Changes to an antibody Fv against a bacterial LSM domain protein

The starting design was an antibody Fv modelled across the strands and loops of an acidic face of a bacterial LSM domain protein. Every structure and effect on binding described here was computed, not measured.

Target: MKLNQSLEGKNVKITCIDGEVFTGIVSDYIFPDDNEPEGVAAIDIDNCPQKSGESVSFNENEIDDIKIIE

Starting design: VH: EVQLVQSGAEVKKPGSSVKVSCKASGGPFGYYNYSWVRQAPGQGLEWMGGIIPILDTANYAQKFQGRVTITADESTSTAYMELSSLRSEDTAVYYCARGYGMFKSGFASWGQGTLVTVSS VL: NFMLTQPHSVSESPGKTVTISCTRSSGSIGSNFVYWYQQRPGSAPTTVIYRNSNRPSGVPDRFSGSIDSSSNSASLTISGLKTEDEADYYCQSYDSSVSARVFGGGTKLTVL

A model of the two together, with the target as the first chain:
């Protein structure tokens, strides 16, 4: 799933390629060139309920679908 | 490749102001946090503030509120930090640093530093 | 506001392993990512760990980062110490309550 910087600050629902679902507000979008050695875009989610309120990062190649939610 | 190139060293008198520049290359300039971090001789790193150029939004550490102004010029891909009412304790190396992203990330790249000396 | 506390100095012999701690005074260490910077004398800082445990390209795999919720701390571990690792090391995180970056006080690593 292709990510872009417009996701920063948005409340999102992420479905990963393994079927797991995460929600939260995107704190940062990371350009591919800044996410070495992975070389793909990434997003950070703060206070993720599905991860006990911790920060979690998702590389775009781990994501099946992402939707902005209210 | 990301490069942050800062303006040269400055010697200032107490009570004056200094403005340091940080020219960025690599990546879309407006979509990163550009922060200023200072280091007095023999001391640690101290965050002063930062700016998100596409949002024209600057945030400042409480200690520097009212004395520091951080700006960016997208047309030249350059961030600036101006510190006013200089005192001898403002003698430090001033670094610009670029975040991994705009809001909460730490820094991916650092400028070479700018020595500002406030002589009595 | 929280503080990040590091030991003032650590030392160890070449070839050995050192761990530098970074303890968060309030709130959870896991609430925001931790970053580590190396600063050799006379030089600008460089990033050696991002997002708790990731290494930027060019950083040797003997550098590793971790967090531990039970001690509310982050750690930088450097194995196979080399004399070139002698530097100051800073941890850094983000304080959402005041929208500010927070640095630890720094740790001087001596390799001898």
């Amino acid at each position: 799933m292709k990510l872009n910087q417009s996701l920063e600050g948005k409340n999102v629902k992420i479905t990963c390629i393994d079927g797991e679902v995460f929600t939260g507000i995107v704190s940062d979008y990371i350009f591919p060139d800044d996410n070495e050695p992975e070389g793909v875009a990434a997003i950070d989610i703060d206070n993720c309920p599905q991860k006990s309120g911790e920060s979690v990062s998702f590389n775009e190649n781990e994501i099946d679908d992402i939707k902005i939610i209210e | 490749e990301v490069q942050l190139v800062q303006s040269g060293a400055e010697v200032k008198k107490p009570g004056s102001s200094v403005k340091v520049s940080c020219k960025a290359s690599g990546g879309p300039f407006g979509y990163y946090n550009y922060s200023w971090v200072r280091q007095a001789p023999g001391q640690g790193l101290e965050w002063m503030g930062g700016i998100i150029p596409i949002l024209d939004t600057a945030n400042y550490a409480q200690k520097f509120q009212g004395r520091v102004t951080i700006t960016a010029d997208e047309s030249t891909s350059t961030a600036y930090m101006e510190l006013s009412s200089l005192r001898s304790e403002d003698t430090a190396v001033y670094y610009c640093a670029r975040g991994y992203g705009m809001f909460k990330s730490g820094f991916a790249s650092w400028g070479q530093g700018t020595l500002v000396t406030v002589s009595s | 506001n929280f503080m990040l506390t590091q030991p003032h100095s650590v030392s160890e012999s070449p070839g050995k392993t050192v761990t530098i701690s970074c303890t968060r005074s309030s709130g959870s260490i896991g609430s925001n990512f931790v970053y580590w910077y190396q600063q050799r004398p006379g030089s600008a800082p460089t990033t050696v760990i991002y997002r708790n445990s990731n290494r930027p390209s060019g950083v040797p795999d003997r550098f590793s980062g971790s967090i531990d919720s039970s001690s509310n701390s982050a750690s930088l571990t450097i194995s196979g110490l080399k004399t070139e690792d002698e530097a100051d090391y800073y941890c850094q995180s983000y304080d959402s309550s005041v929208s500010a970056r927070v640095f630890g006080g720094g740790t001087k690593l001596t390799v001898l």

Residues were numbered sequentially along each chain. In VH, CDR-H1 gathered around target Phe31, while Tyr32, Arg98 and Tyr100 met target Asp34. The backbone of VH residues 102 to 105, in CDR-H3, hydrogen-bonded to target Asp28. In VL, CDR-L1 lay along target Ser55, Arg51 paired with target Asp44, and Tyr50 and Ser57 reached the target loop carrying Asn35 and Glu36. Each round was compared with the incumbent, the best design up to that point.

Round 1. VH Tyr31Thr replaced a CDR-H1 ring that rested against target Gln5 and Phe31. Against the incumbent, predicted binding was far weaker. The variant could not be placed reliably on the target. Threonine, short and branched near the backbone, probably could not cover target Phe31.

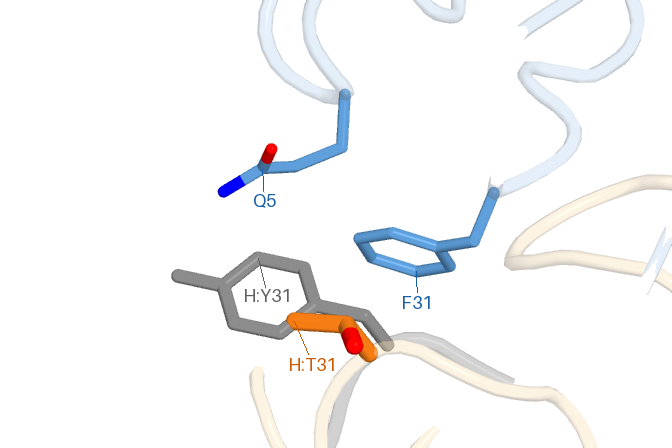
VH Tyr31Thr overlaid on the earlier pose beside target Gln5 and Phe31, with the old side chain gray, the new one orange and target residues blue. Throughout, dashed lines are the polar contacts of just the one model drawn; the discussion ignores those that don't recur across predictions.

Round 2. VH Tyr100Leu changed a CDR-H3 residue that lay against target Asp34. With leucine, the binder was predicted to grip the target less well. Its position was uncertain, but a flat ring with a polar tip may suit this acidic neighbourhood better than a purely aliphatic side chain.

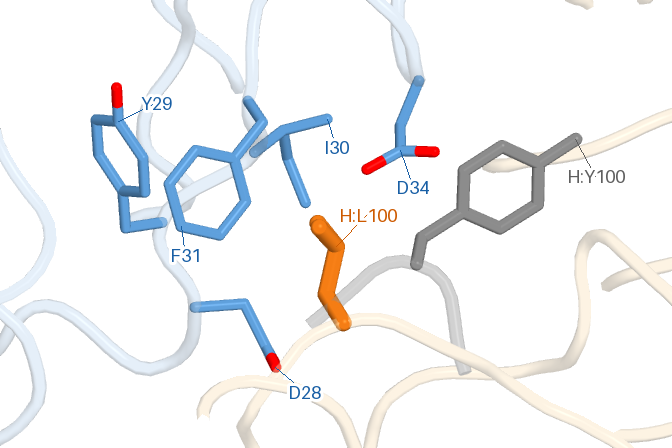
VH Tyr100Leu overlaid on the earlier pose, with target Asp28 to Phe31 and Asp34.

Round 3. VH Tyr32Trp enlarged a CDR-H1 residue that touched target Phe31 and Asp34 and hydrogen-bonded to the latter. With tryptophan swapped in, the design ended up a far weaker predicted binder. No dependable arrangement emerged. The lost hydroxyl, the added bulk or both could have been responsible.

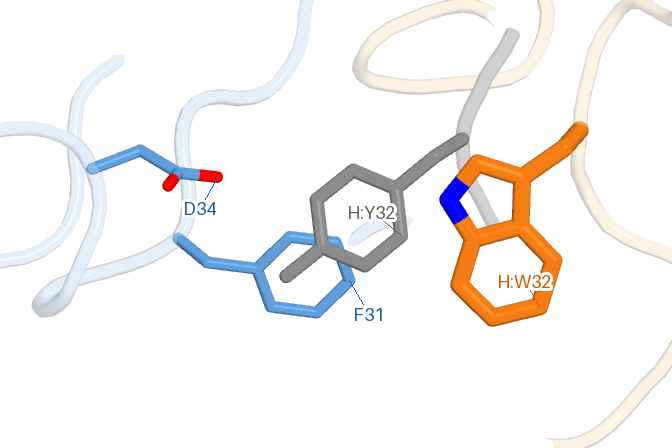
VH Tyr32Trp beside target Phe31 and Asp34.

Round 4. VH Phe103Tyr added a hydroxyl to a CDR-H3 residue that leaned on target Glu8 and bonded through its backbone to target Asp28. Much weaker binding was computed, and the new contacts remained unresolved. The hydroxyl may have been crowded or poorly hydrated, disturbing the loop around target Asp28.

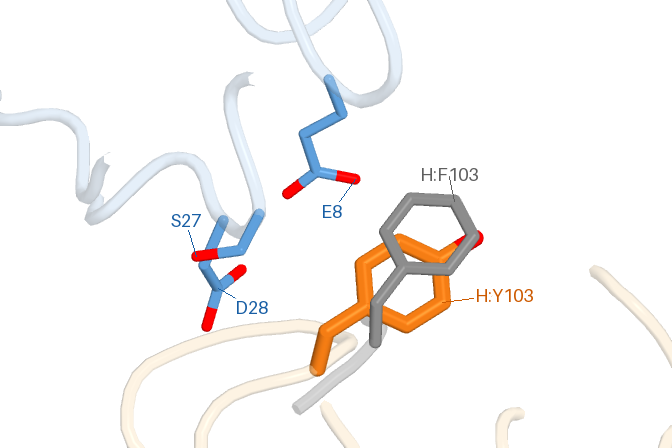
VH Phe103Tyr with target Glu8, Ser27 and Asp28.

Round 5. VL Arg51His altered the CDR-L2 residue that formed a salt bridge with target Asp44 and touched target Ser57. Relative to the incumbent, modelled binding was far weaker, with no trustworthy placement. Histidine is shorter and mostly neutral, so it probably supplied neither the reach nor the charge of arginine.

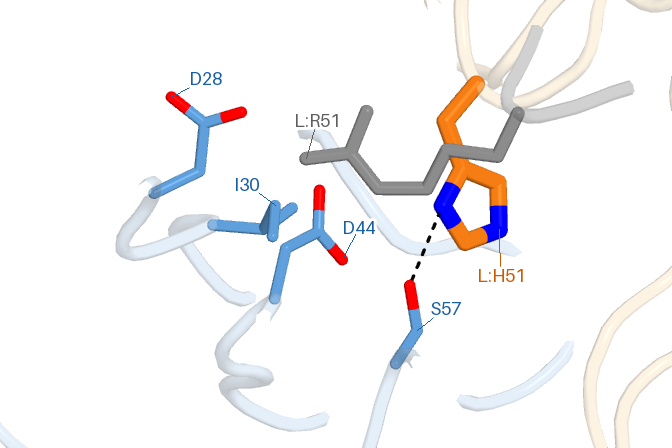
VL Arg51His with target Asp28, Ile30, Asp44 and Ser57.

Round 6. VH Gly101Phe put a ring on a CDR-H3 residue that only grazed target Glu8, Asp28, Tyr29 and Ile30. With this change, the predicted grip was much worse. The complex was too uncertain to interpret, although the glycine's sparse contacts need not have meant that there was room for a large side chain.

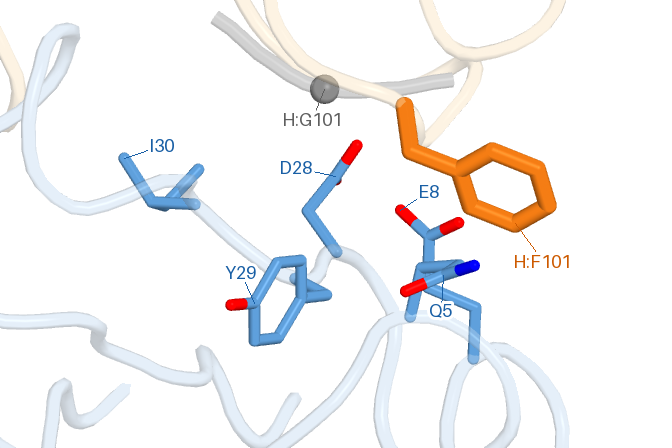
VH Gly101Phe overlaid on the earlier pose, with target Gln5, Glu8 and Asp28 to Ile30.

Round 7. VL Arg51Tyr returned to the arginine that met target Asp44 and Ser57. The swap left a far weaker predicted binder whose contacts could not be assigned. Together with the histidine result, this suggested that a ring could not stand in for a long, flexible, positive side chain.

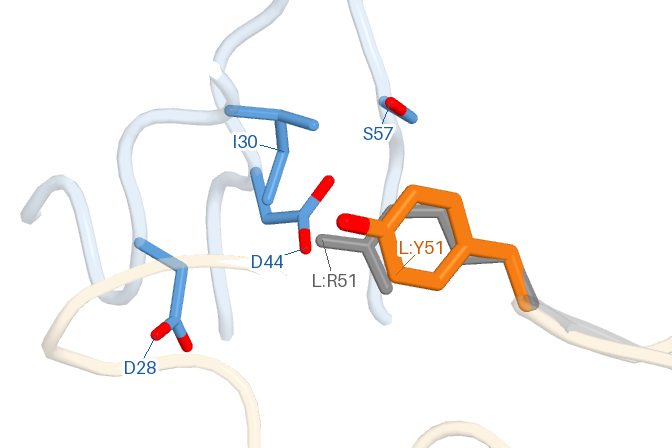
VL Arg51Tyr overlaid on the earlier pose, with target Asp28, Ile30, Asp44 and Ser57.

Round 8. VH Pro28Trp replaced a CDR-H1 proline that sat against target Phe31. Computed binding was essentially unaltered, and the starting design remained the incumbent. Tryptophan touched the same phenylalanine and found no further partner, so its extra surface apparently added little.

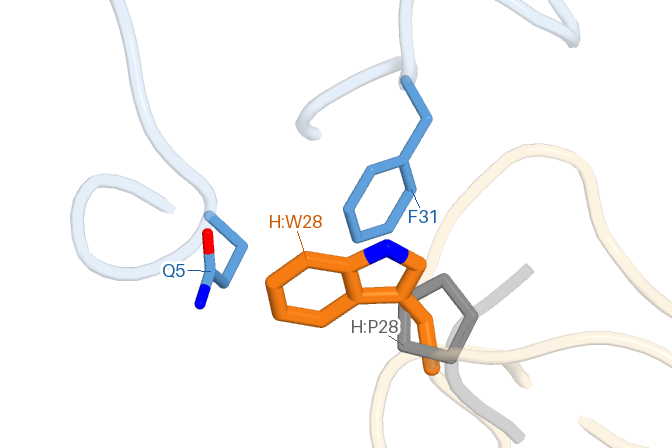
VH Pro28Trp beside target Gln5 and Phe31.

Round 9. VL Phe33Leu trimmed a CDR-L1 side chain spread over target Asp44, Ser55, Val56 and Ser57. Compared with the incumbent, predicted binding was stronger, and the change was carried forward. Leucine retained only the contacts with target Asp44 and Ser55, but hydrogen bonds appeared from VL Arg51 to target Asn59 and from VL Ser69 to target Glu54. The smaller side chain may have let VL settle more favorably against the target.

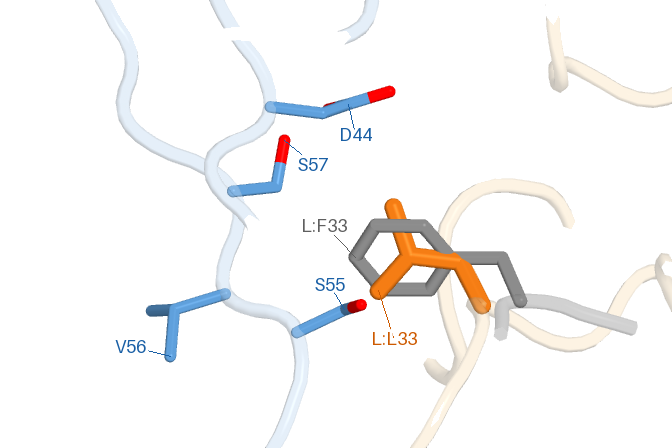
VL Phe33Leu with target Asp44 and Ser55 to Ser57.

Round 10. VH Tyr31Met exchanged the ring on target Gln5 and Phe31 for a flexible chain. With methionine, the binder was expected to grip the target better, and the change joined VL Leu33 in the incumbent. Methionine contacted only target Phe31. Its pliable, sulfur-containing chain may have fitted that ring more comfortably, though the contacts alone did not explain the gain.

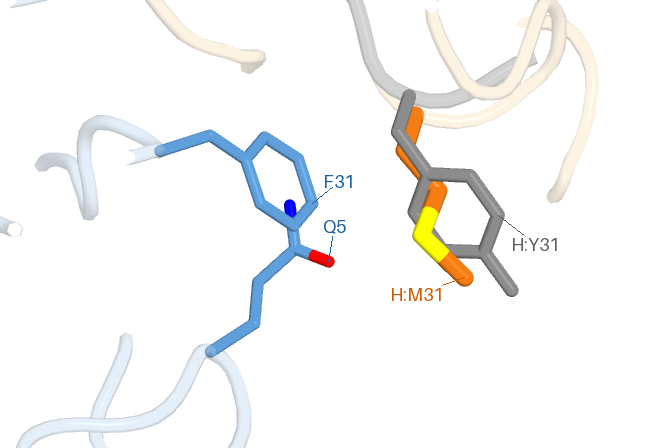
VH Tyr31Met beside target Gln5 and Phe31.

Round 11. VH Lys104Asp reversed the charge of a CDR-H3 residue that touched target Ser27, formed a salt bridge with target Asp46 and bonded through its backbone to target Asp28. With aspartate in place, the design became a much weaker predicted binder. No reliable complex emerged. Repulsion from the two target aspartates was a likely contributor, on top of the lost salt bridge.

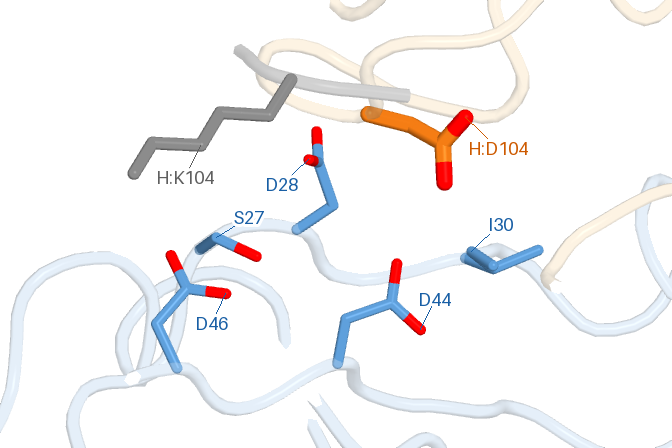
VH Lys104Asp overlaid on the earlier pose, with target Ser27, Asp28, Asp44 and Asp46.

Round 12. VH Met31Leu replaced the methionine lying on target Phe31. Computed binding was about the same, so methionine stayed. Leucine touched target Gln5 as well as Phe31, with no evident benefit. Across the residues tried here, a medium-sized hydrophobic side chain seemed to matter more than contact with target Gln5.

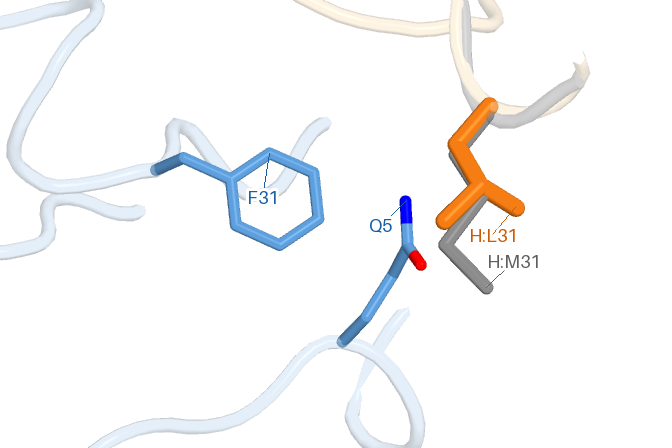
VH Met31Leu beside target Gln5 and Phe31.

Round 13. VL Gly30Lys added a long, positive side chain where the CDR-L1 backbone hydrogen-bonded to the backbone of target Ser55. Set against the incumbent, predicted binding was far weaker, and the binding geometry was unclear. Although target Glu54 offered an opposite charge nearby, the backbone pairing may have depended on glycine's small size or conformational freedom.

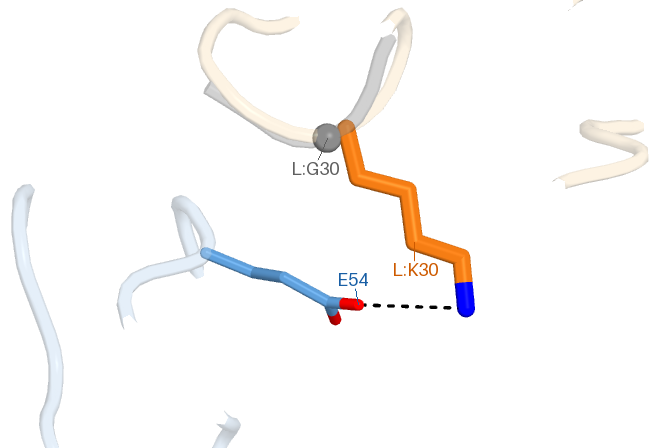
VL Gly30Lys beside target Glu54.

Round 14. VH Lys104Gln neutralized the lysine that lay by target Ser27 and Asp28 and paired with target Asp46. With glutamine, the modelled grip was much worse, and the variant had no well-defined position. Since a neutral residue also fared poorly, repulsion was probably not the whole explanation in round 11. The positive charge itself appeared to matter.

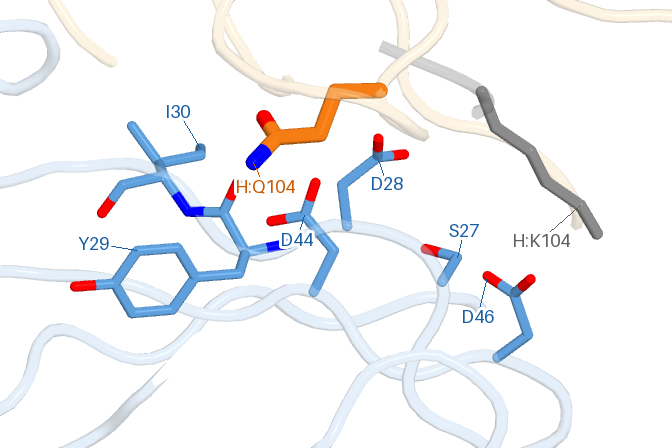
VH Lys104Gln overlaid on the earlier pose, with target Ser27, Asp28, Asp44 and Asp46.

Round 15. VL Leu33Phe restored the original ring where leucine touched target Asp44 and Ser55, this time alongside VH Met31. Swapping it back produced a far weaker predicted binder that could not be positioned with confidence. This supported the preference for leucine. The loss exceeded the gain in round 9, hinting that the benefit of VH Met31 depended on VL Leu33.

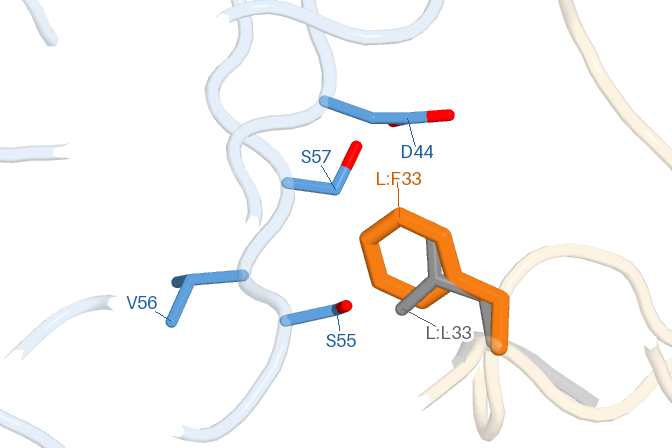
VL Leu33Phe overlaid on the earlier pose, with target Asp44 and Ser55 to Ser57.

Round 16. VH Gly101Pro stiffened CDR-H3 at a glycine that now just brushed target Asp28 and Tyr29. Far weaker binding was computed, with no credible set of new contacts. As with phenylalanine, the loop may have lacked the space or the backbone freedom to hold its shape around target Asp28.

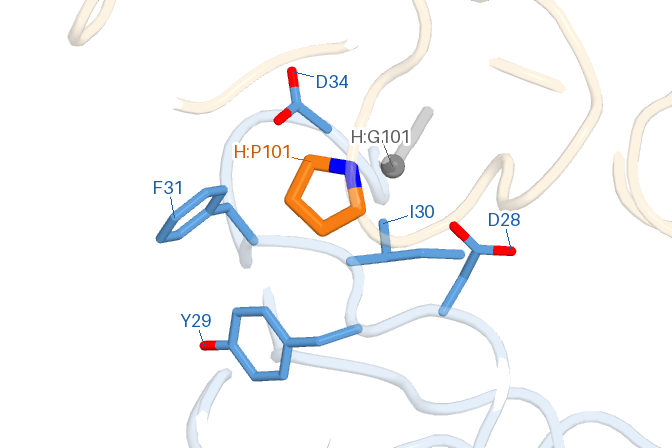
VH Gly101Pro overlaid on the earlier pose, with target Asp28 to Phe31 and Asp34.

The best design overall carried VH Tyr31Met/VL Phe33Leu. Its predicted binding was far stronger than that of the starting design, and its interface was modelled with moderate confidence.

Final design: VH: EVQLVQSGAEVKKPGSSVKVSCKASGGPFGMYNYSWVRQAPGQGLEWMGGIIPILDTANYAQKFQGRVTITADESTSTAYMELSSLRSEDTAVYYCARGYGMFKSGFASWGQGTLVTVSS VL: NFMLTQPHSVSESPGKTVTISCTRSSGSIGSNLVYWYQQRPGSAPTTVIYRNSNRPSGVPDRFSGSIDSSSNSASLTISGLKTEDEADYYCQSYDSSVSARVFGGGTKLTVL

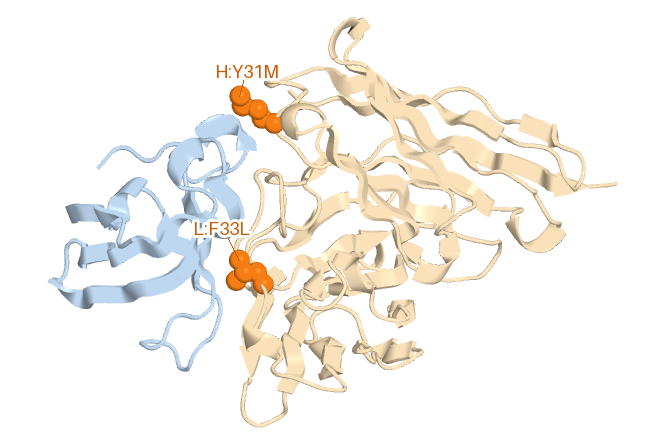
The whole final complex, with the target pale blue, the binder pale orange and the side chains that differ from the start as orange spheres.

On this acidic face, the predictions favored long, positive side chains at specific sites. VH Lys104 paired with target Asp46, and VH Arg98, which was never varied, paired with target Asp34. VL Arg51 began in a salt bridge with target Asp44 but ended against target Ile30, hydrogen-bonded to target Asn35, Ser57 and Asn59, so its value may have included reach and hydrogen bonding as well as charge. Tyrosines were preferred at VH 32 and 100 around target Asp34, and phenylalanine at VH 103 against target Glu8.

The predictions also favored medium-sized hydrophobic residues at two positions: methionine or leucine at VH 31 on target Phe31, and leucine at VL 33 on target Asp44 and Ser55. Glycine was preferred at VH 101 and VL 30, plausibly to preserve the backbone hydrogen bonds to target Asp28 and Ser55. Extra bulk at VH 28 brought no predicted gain. The changes to avoid, on this evidence, were bulky or rigid replacements for those glycines, loss of positive charge at VH 104 or VL 51, threonine at VH 31, and even conservative aromatic swaps at VH 32 and 103.